# Fitting a helical minibinder to a DUF2380 protein

The surface covered in this study belongs to a DUF2380 domain-containing protein from Methylocystaceae. It takes in a short helix with acidic side chains, neighboring loops, and strands where hydrophobic and charged residues lie side by side. A 68-residue minibinder laid two helices across it.

Target sequence: MRTSALLAAVLLASSTAAATAGPPKVAAFDFELYDTSTEGDLNGPRADEAQRIAEVTDQIRAFLKAQKLEVVDTAPAKAQVEAQVLRTCGDCPAEIAKSLGADYALMGYVQKVSNLILNINVEIRDVKTGAVVRKGSVDIRGNNHESWRHGASYLMRNQIFKTPLAPAAG

Starting binder: GRNQRAYRALRRFFRFLVDNGLQHLSEEADEAFADYVEENPGDDVDDDALYRKFVSREIRRAFRRFLQ

The two are predicted to dock like this:
């Protein structure tokens, strides 16, 4: 009783093609100016506020790029966005972002309470689940470029991106 | 959000000022509410603390009428 088994080591090269996960993709929609002020009710929209909304939108997109996120073009969804109020539609920002191929949806707005008192708000939803994963708000005093810029910067650094957003998983 | 009750009170007071021909007081009301919310974070509005932020007798009288 002696069976000599020759162990032939067959090296199977498992070529597991790991899915290459690119940077997470964010659909960062244009900010809404949510004007709840009596002054706004009386006087209507202001061109300077429309400009500041565009500026804060660009600032948020630049911040996301600095976080090594891919910011997708939202222009293809413009009609879908304009048919909704992203602030109140529930998870519709995630559904719209899904059509854009994004992993995350960022919705933001500035609430104007008066010409002096405002707040800046951001919410990020996971597109797969529709769930809110980040949410923050900052109060600002002053309806001017510097107050909006400083407030948005503080909101993003100290509330929304206190911790990095997780990479997109395969 | 923070201070939403104070913000609603400000909007109602501005509406009161407009409705009563007192819109010239709107800047003072803005400054008083801004100072108030910076010093009094929270959900409740302390009308006495807010009243003490107003400087002019005219706006103080208007605020007392508003609270009736």
């Amino acid at each position: 009783m002696r069976t000599s088994a020759l162990l032939a080591a067959v090296l199977l090269a498992s070529s597991t093609a790991a899915a290459t996960a690119g940077p997470p993709k964010v659909a960062a929609f244009d900010f809404e100016l949510y004007d709840t002020s009596t002054e706004g009710d009386l006087n209507g929209p202001r061109a300077d506020e429309a400009q500041r909304i565009a500026e804060v939108t660009d600032q948020i997109r630049a911040f996301l790029k600095a976080q090594k996120l891919e910011v997708v073009d939202t222009a293809p969804a413009k009609a879908q966005v304009e048919a909704q109020v992203l602030r109140t539609c529930g998870d519709c920002p995630a559904e719209i972002a899904k059509s854009l191929g994004a992993d995350y949806a960022l919705m933001g707005y500035v609430q104007k309470v008066s010409n002096l008192i405002l707040n800046i708000n951001v919410e990020i939803r996971d597109v797969k689940t529709g769930a809110v994963v980040r949410k923050g708000s900052v109060d600002i005093r002053g309806n001017n470029h510097e107050s909006w810029r400083h407030g948005a910067s503080y909101l993003m650094r100290n509330q929304i991106f206190k911790t990095p957003l997780a990479p997109a998983a395969g | 959000g923070r201070n939403q009750r104070a913000y609603r009170a400000l909007r109602r007071f501005f509406r009161f000022l407009v409705d009563n021909g007192l819109q010239h007081l709107s800047e003072e009301a803005d400054e008083a509410f801004a100072d108030y919310v910076e010093e009094n974070p929270g959900d409740d509005v302390d009308d006495d603390a807010l009243y003490r932020k107003f400087v002019s007798r005219e706006i103080r009288r208007a605020f007392r009428r508003f609270l009736q």

Every structure and outcome here came from a computer prediction, with nothing measured in a lab. Each mutant was made by changing the parent, meaning the best binder so far, and was compared with it.

## The charged contacts of both helices

The first mutant changed arginine 11 to alanine in helix 1, where the arginine lay against target Thr36 and made a backbone hydrogen bond with target Thr38. It scored far below the parent. No reliable pose emerged, but alanine was probably too small to cover this spot.

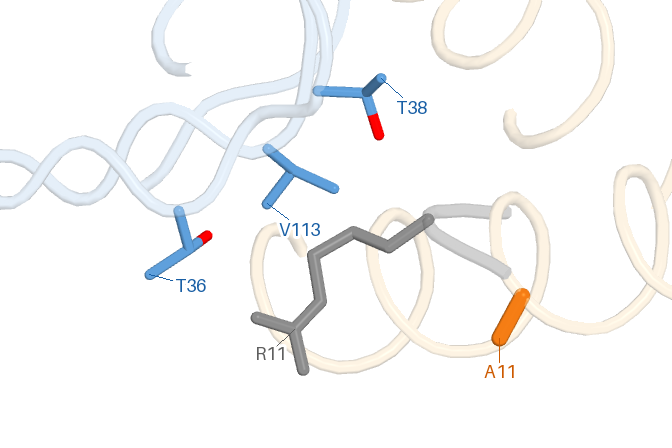
Arginine 11 to alanine near target Thr36 and Thr38, overlaid on the parent's pose, with the old side chain gray, the new one orange and target residues blue. These views use one predicted model apiece and draw its polar contacts as dashes; the text goes by what most predictions agree on, which may be fewer bonds.

In helix 2, alanine 32 to glycine, alanine 34 to tyrosine and glutamate 38 to alanine came together. Ala32 had no lasting contact, Ala34 nestled against target Leu116, Ile117 and Arg141, and Glu38 formed a salt bridge with that arginine. Predicted affinity decreased sharply, leaving the pose uncertain. Crowding, lost charge or a floppier helix could each have contributed.

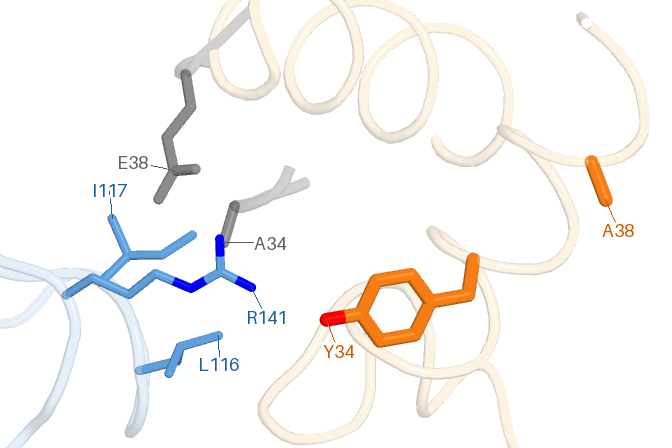
Alanine 34 to tyrosine and glutamate 38 to alanine, overlaid near target Leu116, Ile117 and Arg141.

Next came arginine 11 to phenylalanine, arginine 15 to histidine and alanine 34 to leucine. Besides the Arg11 and Ala34 contacts, this involved Arg15's salt bridge to target Asp41. The mutant came out far behind in the prediction and could not be placed reliably. Losing positive charge near the acidic helix may have hurt, as may bulk at position 34.

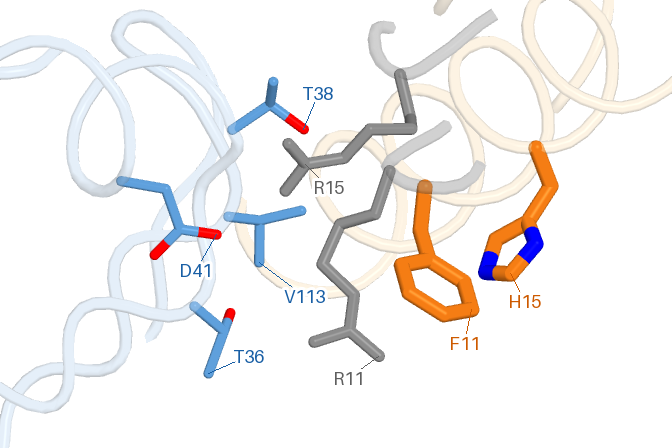
Arginine 11 to phenylalanine and arginine 15 to histidine, overlaid near target Thr36, Thr38 and Asp41.

## Helix 2 and the target's Arg141

The binder's Glu31 rested on target Leu116 and paired with target Arg141. Changing glutamate 31 to aspartate was predicted to weaken binding greatly, with no dependable pose. Aspartate keeps the charge but is one carbon shorter, so reach seemed to matter.

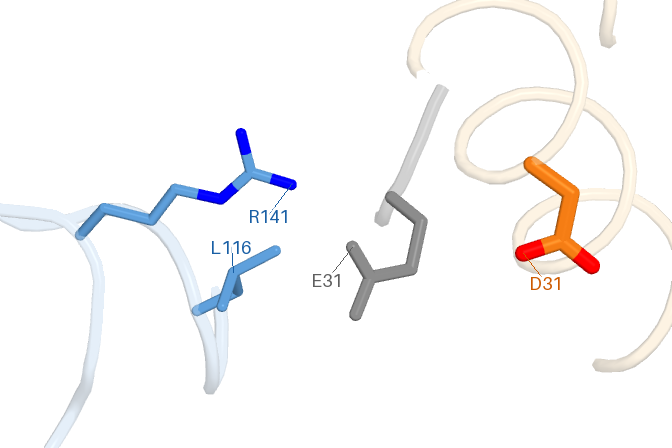
Glutamate 31 to aspartate, overlaid beside target Leu116 and Arg141.

Aspartate 35 to glutamate lengthened another salt-bridge partner of target Arg141. This mutant scored below the parent. Glu35 only grazed the arginine, suggesting that the extra carbon carried its charge out of position.

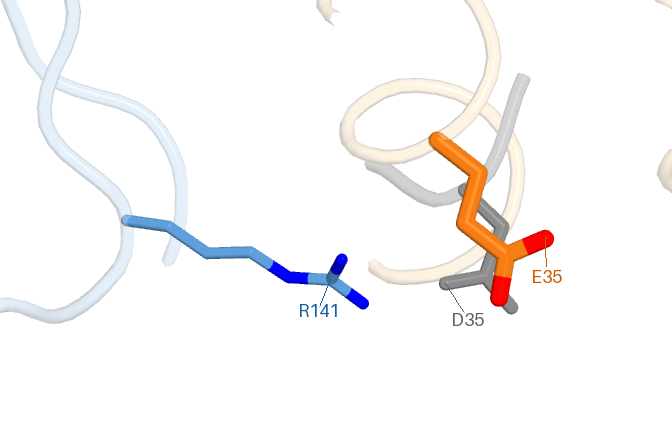
Aspartate 35 to glutamate beside target Arg141.

Glutamate 31 to tryptophan put a large ring at the contact with target Leu116 and Arg141. Predicted affinity decreased steeply, and the pose was unresolved. Any added hydrophobic surface apparently could not replace the salt bridge.

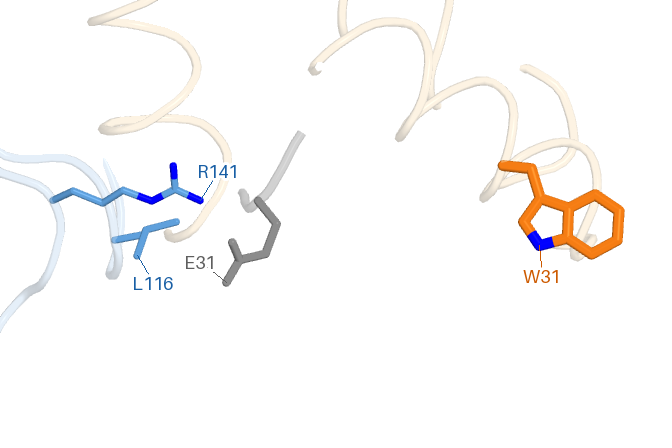
Glutamate 31 to tryptophan, overlaid beside target Leu116 and Arg141.

Glutamate 31 to methionine offered the same target residues a flexible, neutral chain. It scored far below the parent, also without a trustworthy pose. Together, these substitutions suggested that position 31 needed both glutamate's length and its charge.

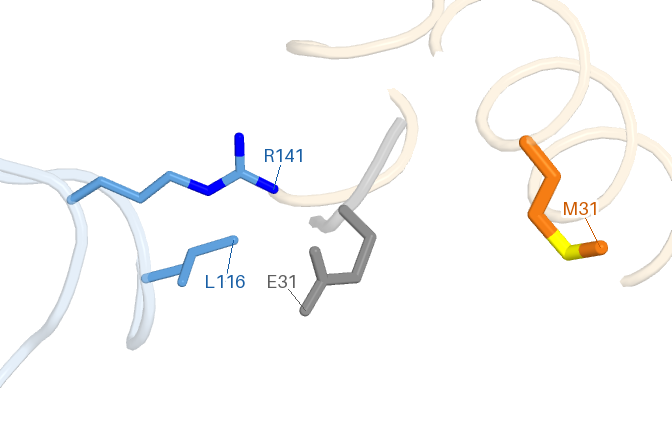
Glutamate 31 to methionine, overlaid beside target Leu116 and Arg141.

Glutamate 38 to glutamine turned an acid paired with target Arg141 into an amide. The change was predicted to destabilize the complex severely. No clear pose remained, but the two side chains are so alike in shape that lost charge was the likely cause.

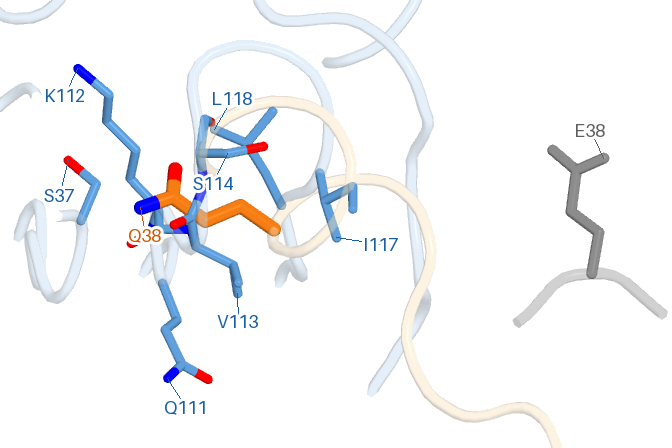
Glutamate 38 to glutamine in overlay, with target residues including Val113, Ser114 and Ile117.

Glutamine 23 to methionine altered a helix 2 position with no persistent target contact. It came out far behind in the prediction, with no settled placement. The contacts did not explain why.

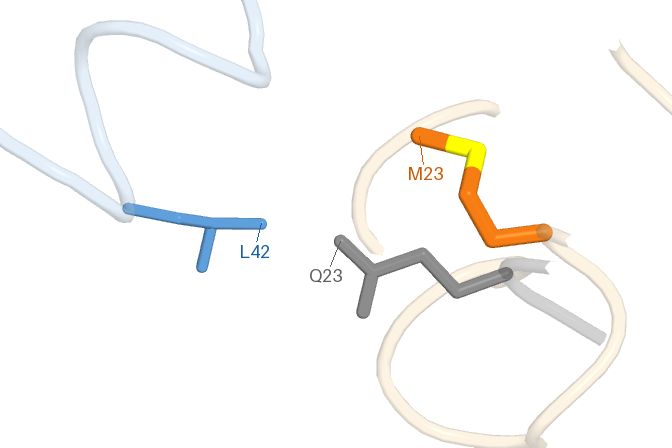
Glutamine 23 to methionine in overlay, with target Leu42.

## Around the target's Val113 and Ser114

Phenylalanine 14 to glutamine replaced a helix 1 ring that lay against target Thr38 and Ser114. Predicted affinity increased, and this mutant became the parent. Gln14 still touched Thr38, while binder Arg11 gained a salt bridge to target Asp41 and binder Ala34 lost contact with target Leu116. A polar side chain plausibly suited these hydroxyl-bearing neighbors better.

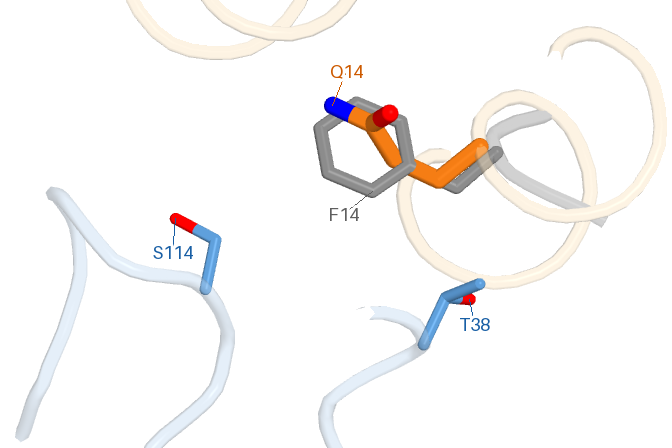
Phenylalanine 14 to glutamine beside target Thr38 and Ser114.

Tyrosine 7 to phenylalanine removed the hydroxyl from a residue that covered target Val113 and Ile117 and hydrogen-bonded to target Asp139. The mutant scored about level with the parent and was not kept. Phe7 preserved the packing without the hydrogen bond, implying that the ring did most of the work.

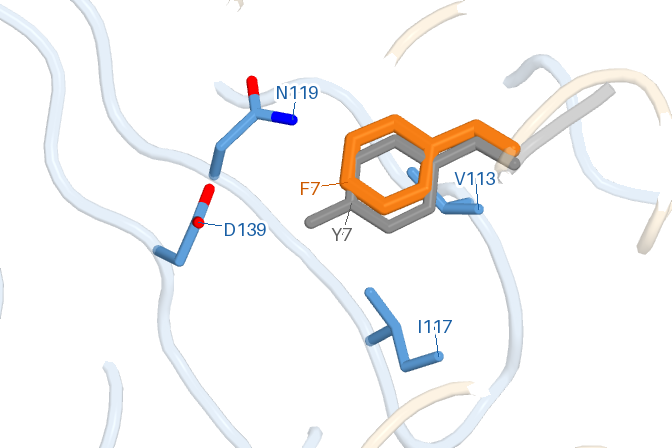
Tyrosine 7 to phenylalanine among target Val113, Ile117, Asn119 and Asp139.

Leucine 10 to asparagine changed a residue that only brushed target Val113, Ser114 and Ile117. It was predicted to weaken binding. Those light contacts persisted, and binder Asn3 even gained a hydrogen bond to target Asp139. The cost may have lain within the binder, since asparagine supports helices less well than leucine.

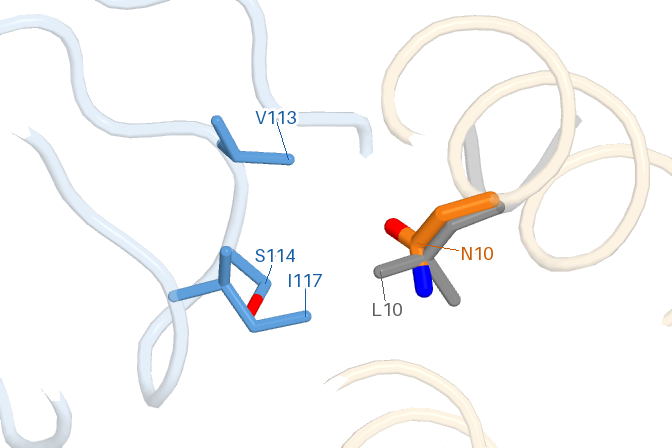
Leucine 10 to asparagine near target Val113, Ser114 and Ile117.

Serine 26 to phenylalanine enlarged a helix 2 residue with no regular target partner. The mutant scored far below the parent and lacked a reliable pose. Target contacts offered no explanation, though the ring might have disturbed the binder's fold.

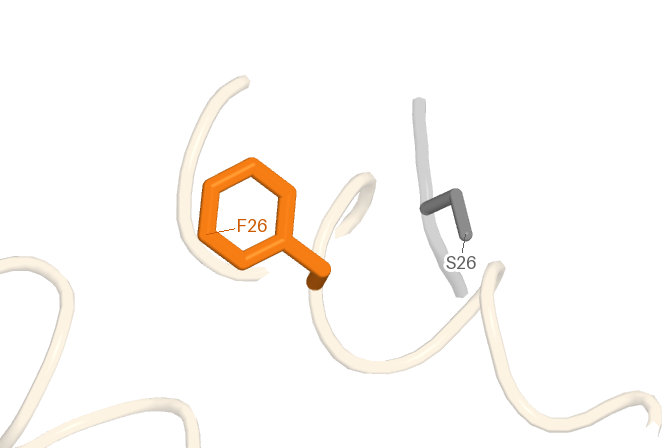
Serine 26 to phenylalanine in overlay, with no target residue close enough to draw.

Another mutant combined tyrosine 7 to methionine, glutamate 31 to phenylalanine and phenylalanine 33 to tyrosine. Tyr7 had covered target Val113 and Ile117, Glu31 had engaged target Leu116 and Arg141, and Phe33 had skimmed Ile117. Predicted affinity decreased greatly, and the pose was uncertain. Losing Glu31 was a plausible cause given its history, but was not isolated here.

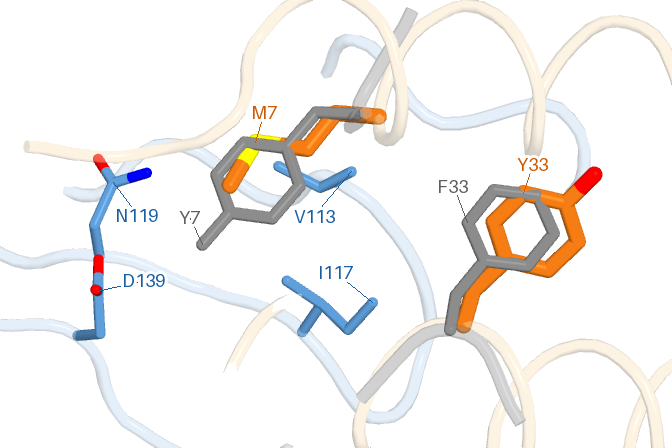
Tyrosine 7 to methionine and phenylalanine 33 to tyrosine near target Val113, Ile117 and Asp139.

## The target's acidic helix and Ile117

Arginine 2 to tryptophan, glutamine 14 to lysine and valine 37 to methionine were made together. Gln14 touched target Thr38, while neither Val37 nor Arg2 held a steady contact in this parent, although Arg2 had originally paired with target Asp139. The combination was predicted to strengthen binding and was carried forward.

Trp2 lay against target Ile117 and Asp139, hydrogen-bonding to the latter, and Met37 also reached Ile117. Lys14 kept the Thr38 contact and added a salt bridge to target Glu39. Elsewhere, binder Tyr7 traded packing on target Ile117 for a hydrogen bond to Asn119, and binder Asp30 came near the like-charged Glu39. Binder Gln4 and Arg11 lost their respective links to target Gln111 and Asp41. New packing and charge pairing probably outweighed the losses, though no single change could be credited.

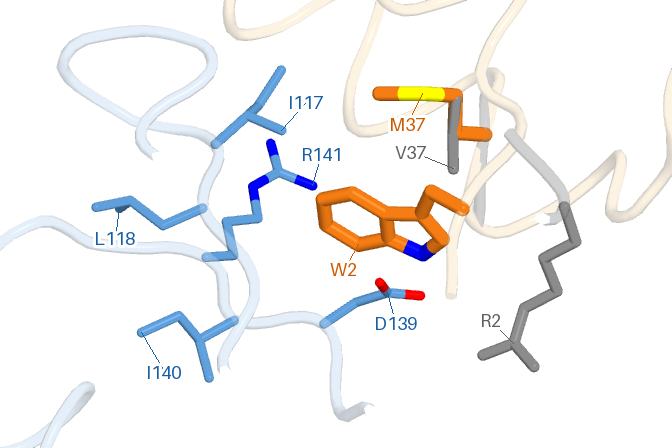
Arginine 2 to tryptophan and valine 37 to methionine near target Ile117 and Asp139, with the old binder overlaid on the new pose.

Arginine 11 to tyrosine replaced a side chain that by now made only glancing contact with target Thr36 and Thr38. The mutant came out ahead in the prediction and became the parent. Tyr11 settled against target Ser37, Thr38 and Asp41, with a backbone hydrogen bond to Thr38 and a hydrogen bond to Asp41. A broad ring with a polar tip seemed to fit here better than flexible arginine.

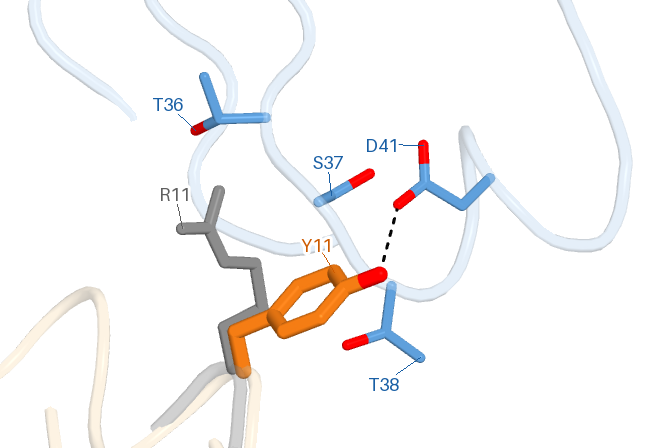
Arginine 11 to tyrosine beside target Thr36, Ser37, Thr38 and Asp41.

Tyrosine 7 to leucine was then joined by leucine 10 to lysine and phenylalanine 33 to histidine. Tyr7 contacted target Val113 and Asn119, while Leu10 and Phe33 lay at the fringe of target Ile117. The trio was predicted to destabilize the complex greatly and gave no convincing pose. Losing the tyrosine ring or making hydrophobic positions polar could have been responsible.

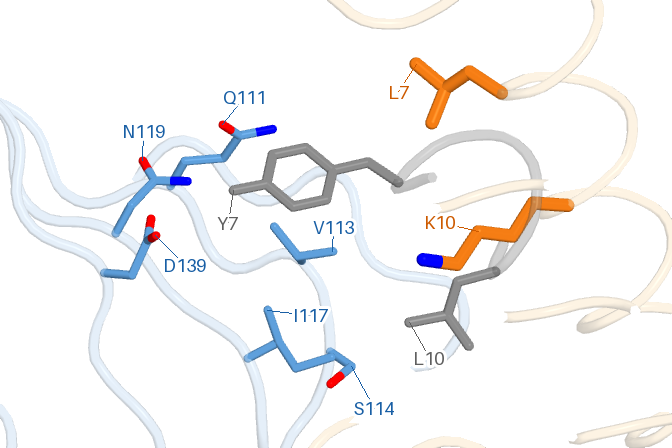
Tyrosine 7 to leucine and leucine 10 to lysine, overlaid near target Val113, Ile117 and Asn119.

Arginine 5 to glutamate and glutamine 23 to arginine, both away from steady contact, accompanied tyrosine 11 to arginine at the target's Ser37, Thr38 and Asp41 patch. This mutant scored below the parent. Arg11 hydrogen-bonded to the backbone of target Thr36 and formed a salt bridge with Asp41, while the other two stayed unengaged. The loss was consistent with tyrosine's packing being worth more than that bridge.

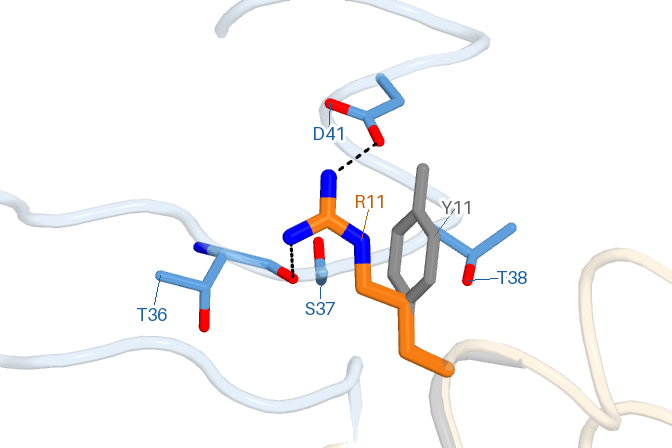
Tyrosine 11 to arginine beside target Thr36, Ser37, Thr38 and Asp41.

Tyrosine 11 to serine, arginine 15 to histidine and glutamate 38 to tryptophan involved both helices. Tyr11 and Arg15 had leaned on target Thr38, and Glu38 had paired with target Arg141. Predicted affinity decreased sharply. Ser11 retained only the backbone hydrogen bond, His15 touched Thr38 and hydrogen-bonded to target Asp41, and Trp38 lay on target Asp139 and Arg141. These contacts apparently could not make up for the lost ring and salt bridge.

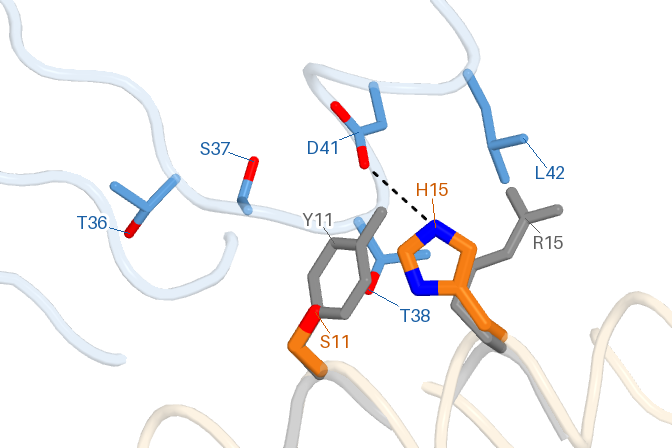
Tyrosine 11 to serine and arginine 15 to histidine near target Thr38, Asp41 and Leu42.

## The whole interface

The best design carried arginine 2 to tryptophan, arginine 11 to tyrosine, phenylalanine 14 to lysine (by way of glutamine) and valine 37 to methionine. It scored far above the starting binder, with a confidently predicted interface, although Trp2 was no longer among its steady contacts.

Final binder: GWNQRAYRALYRFKRFLVDNGLQHLSEEADEAFADYMEENPGDDVDDDALYRKFVSREIRRAFRRFLQ

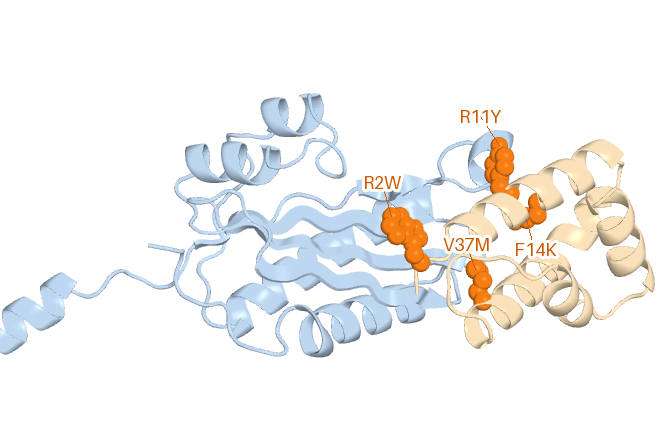
The final complex, with the target pale blue, the binder pale orange and side chains that differ from the start as orange spheres.

On helix 2, the predictions favored surrounding target Arg141 with acids of particular lengths: glutamate at 31, aspartate at 35 and glutamate at 38. Small Ala34 and flexible Met37 covered target Ile117, though neither position was tested alone. On helix 1, they favored an aromatic ring at 7 against target Val113, tyrosine at 11 against target Ser37, Thr38 and Asp41, and a polar residue at 14, where lysine could reach target Glu39. Binder Val18 on target Leu42 and binder Asp30 on target Ser114 and Leu116 also contributed contacts but were never varied.

The predictions argued against neutralizing or resizing the acids around Arg141, shrinking position 11, or making Leu10 polar. They also urged care with hydrophobic replacements at binder positions 23 and 26, which were costly despite the original residues having no steady contact with the target.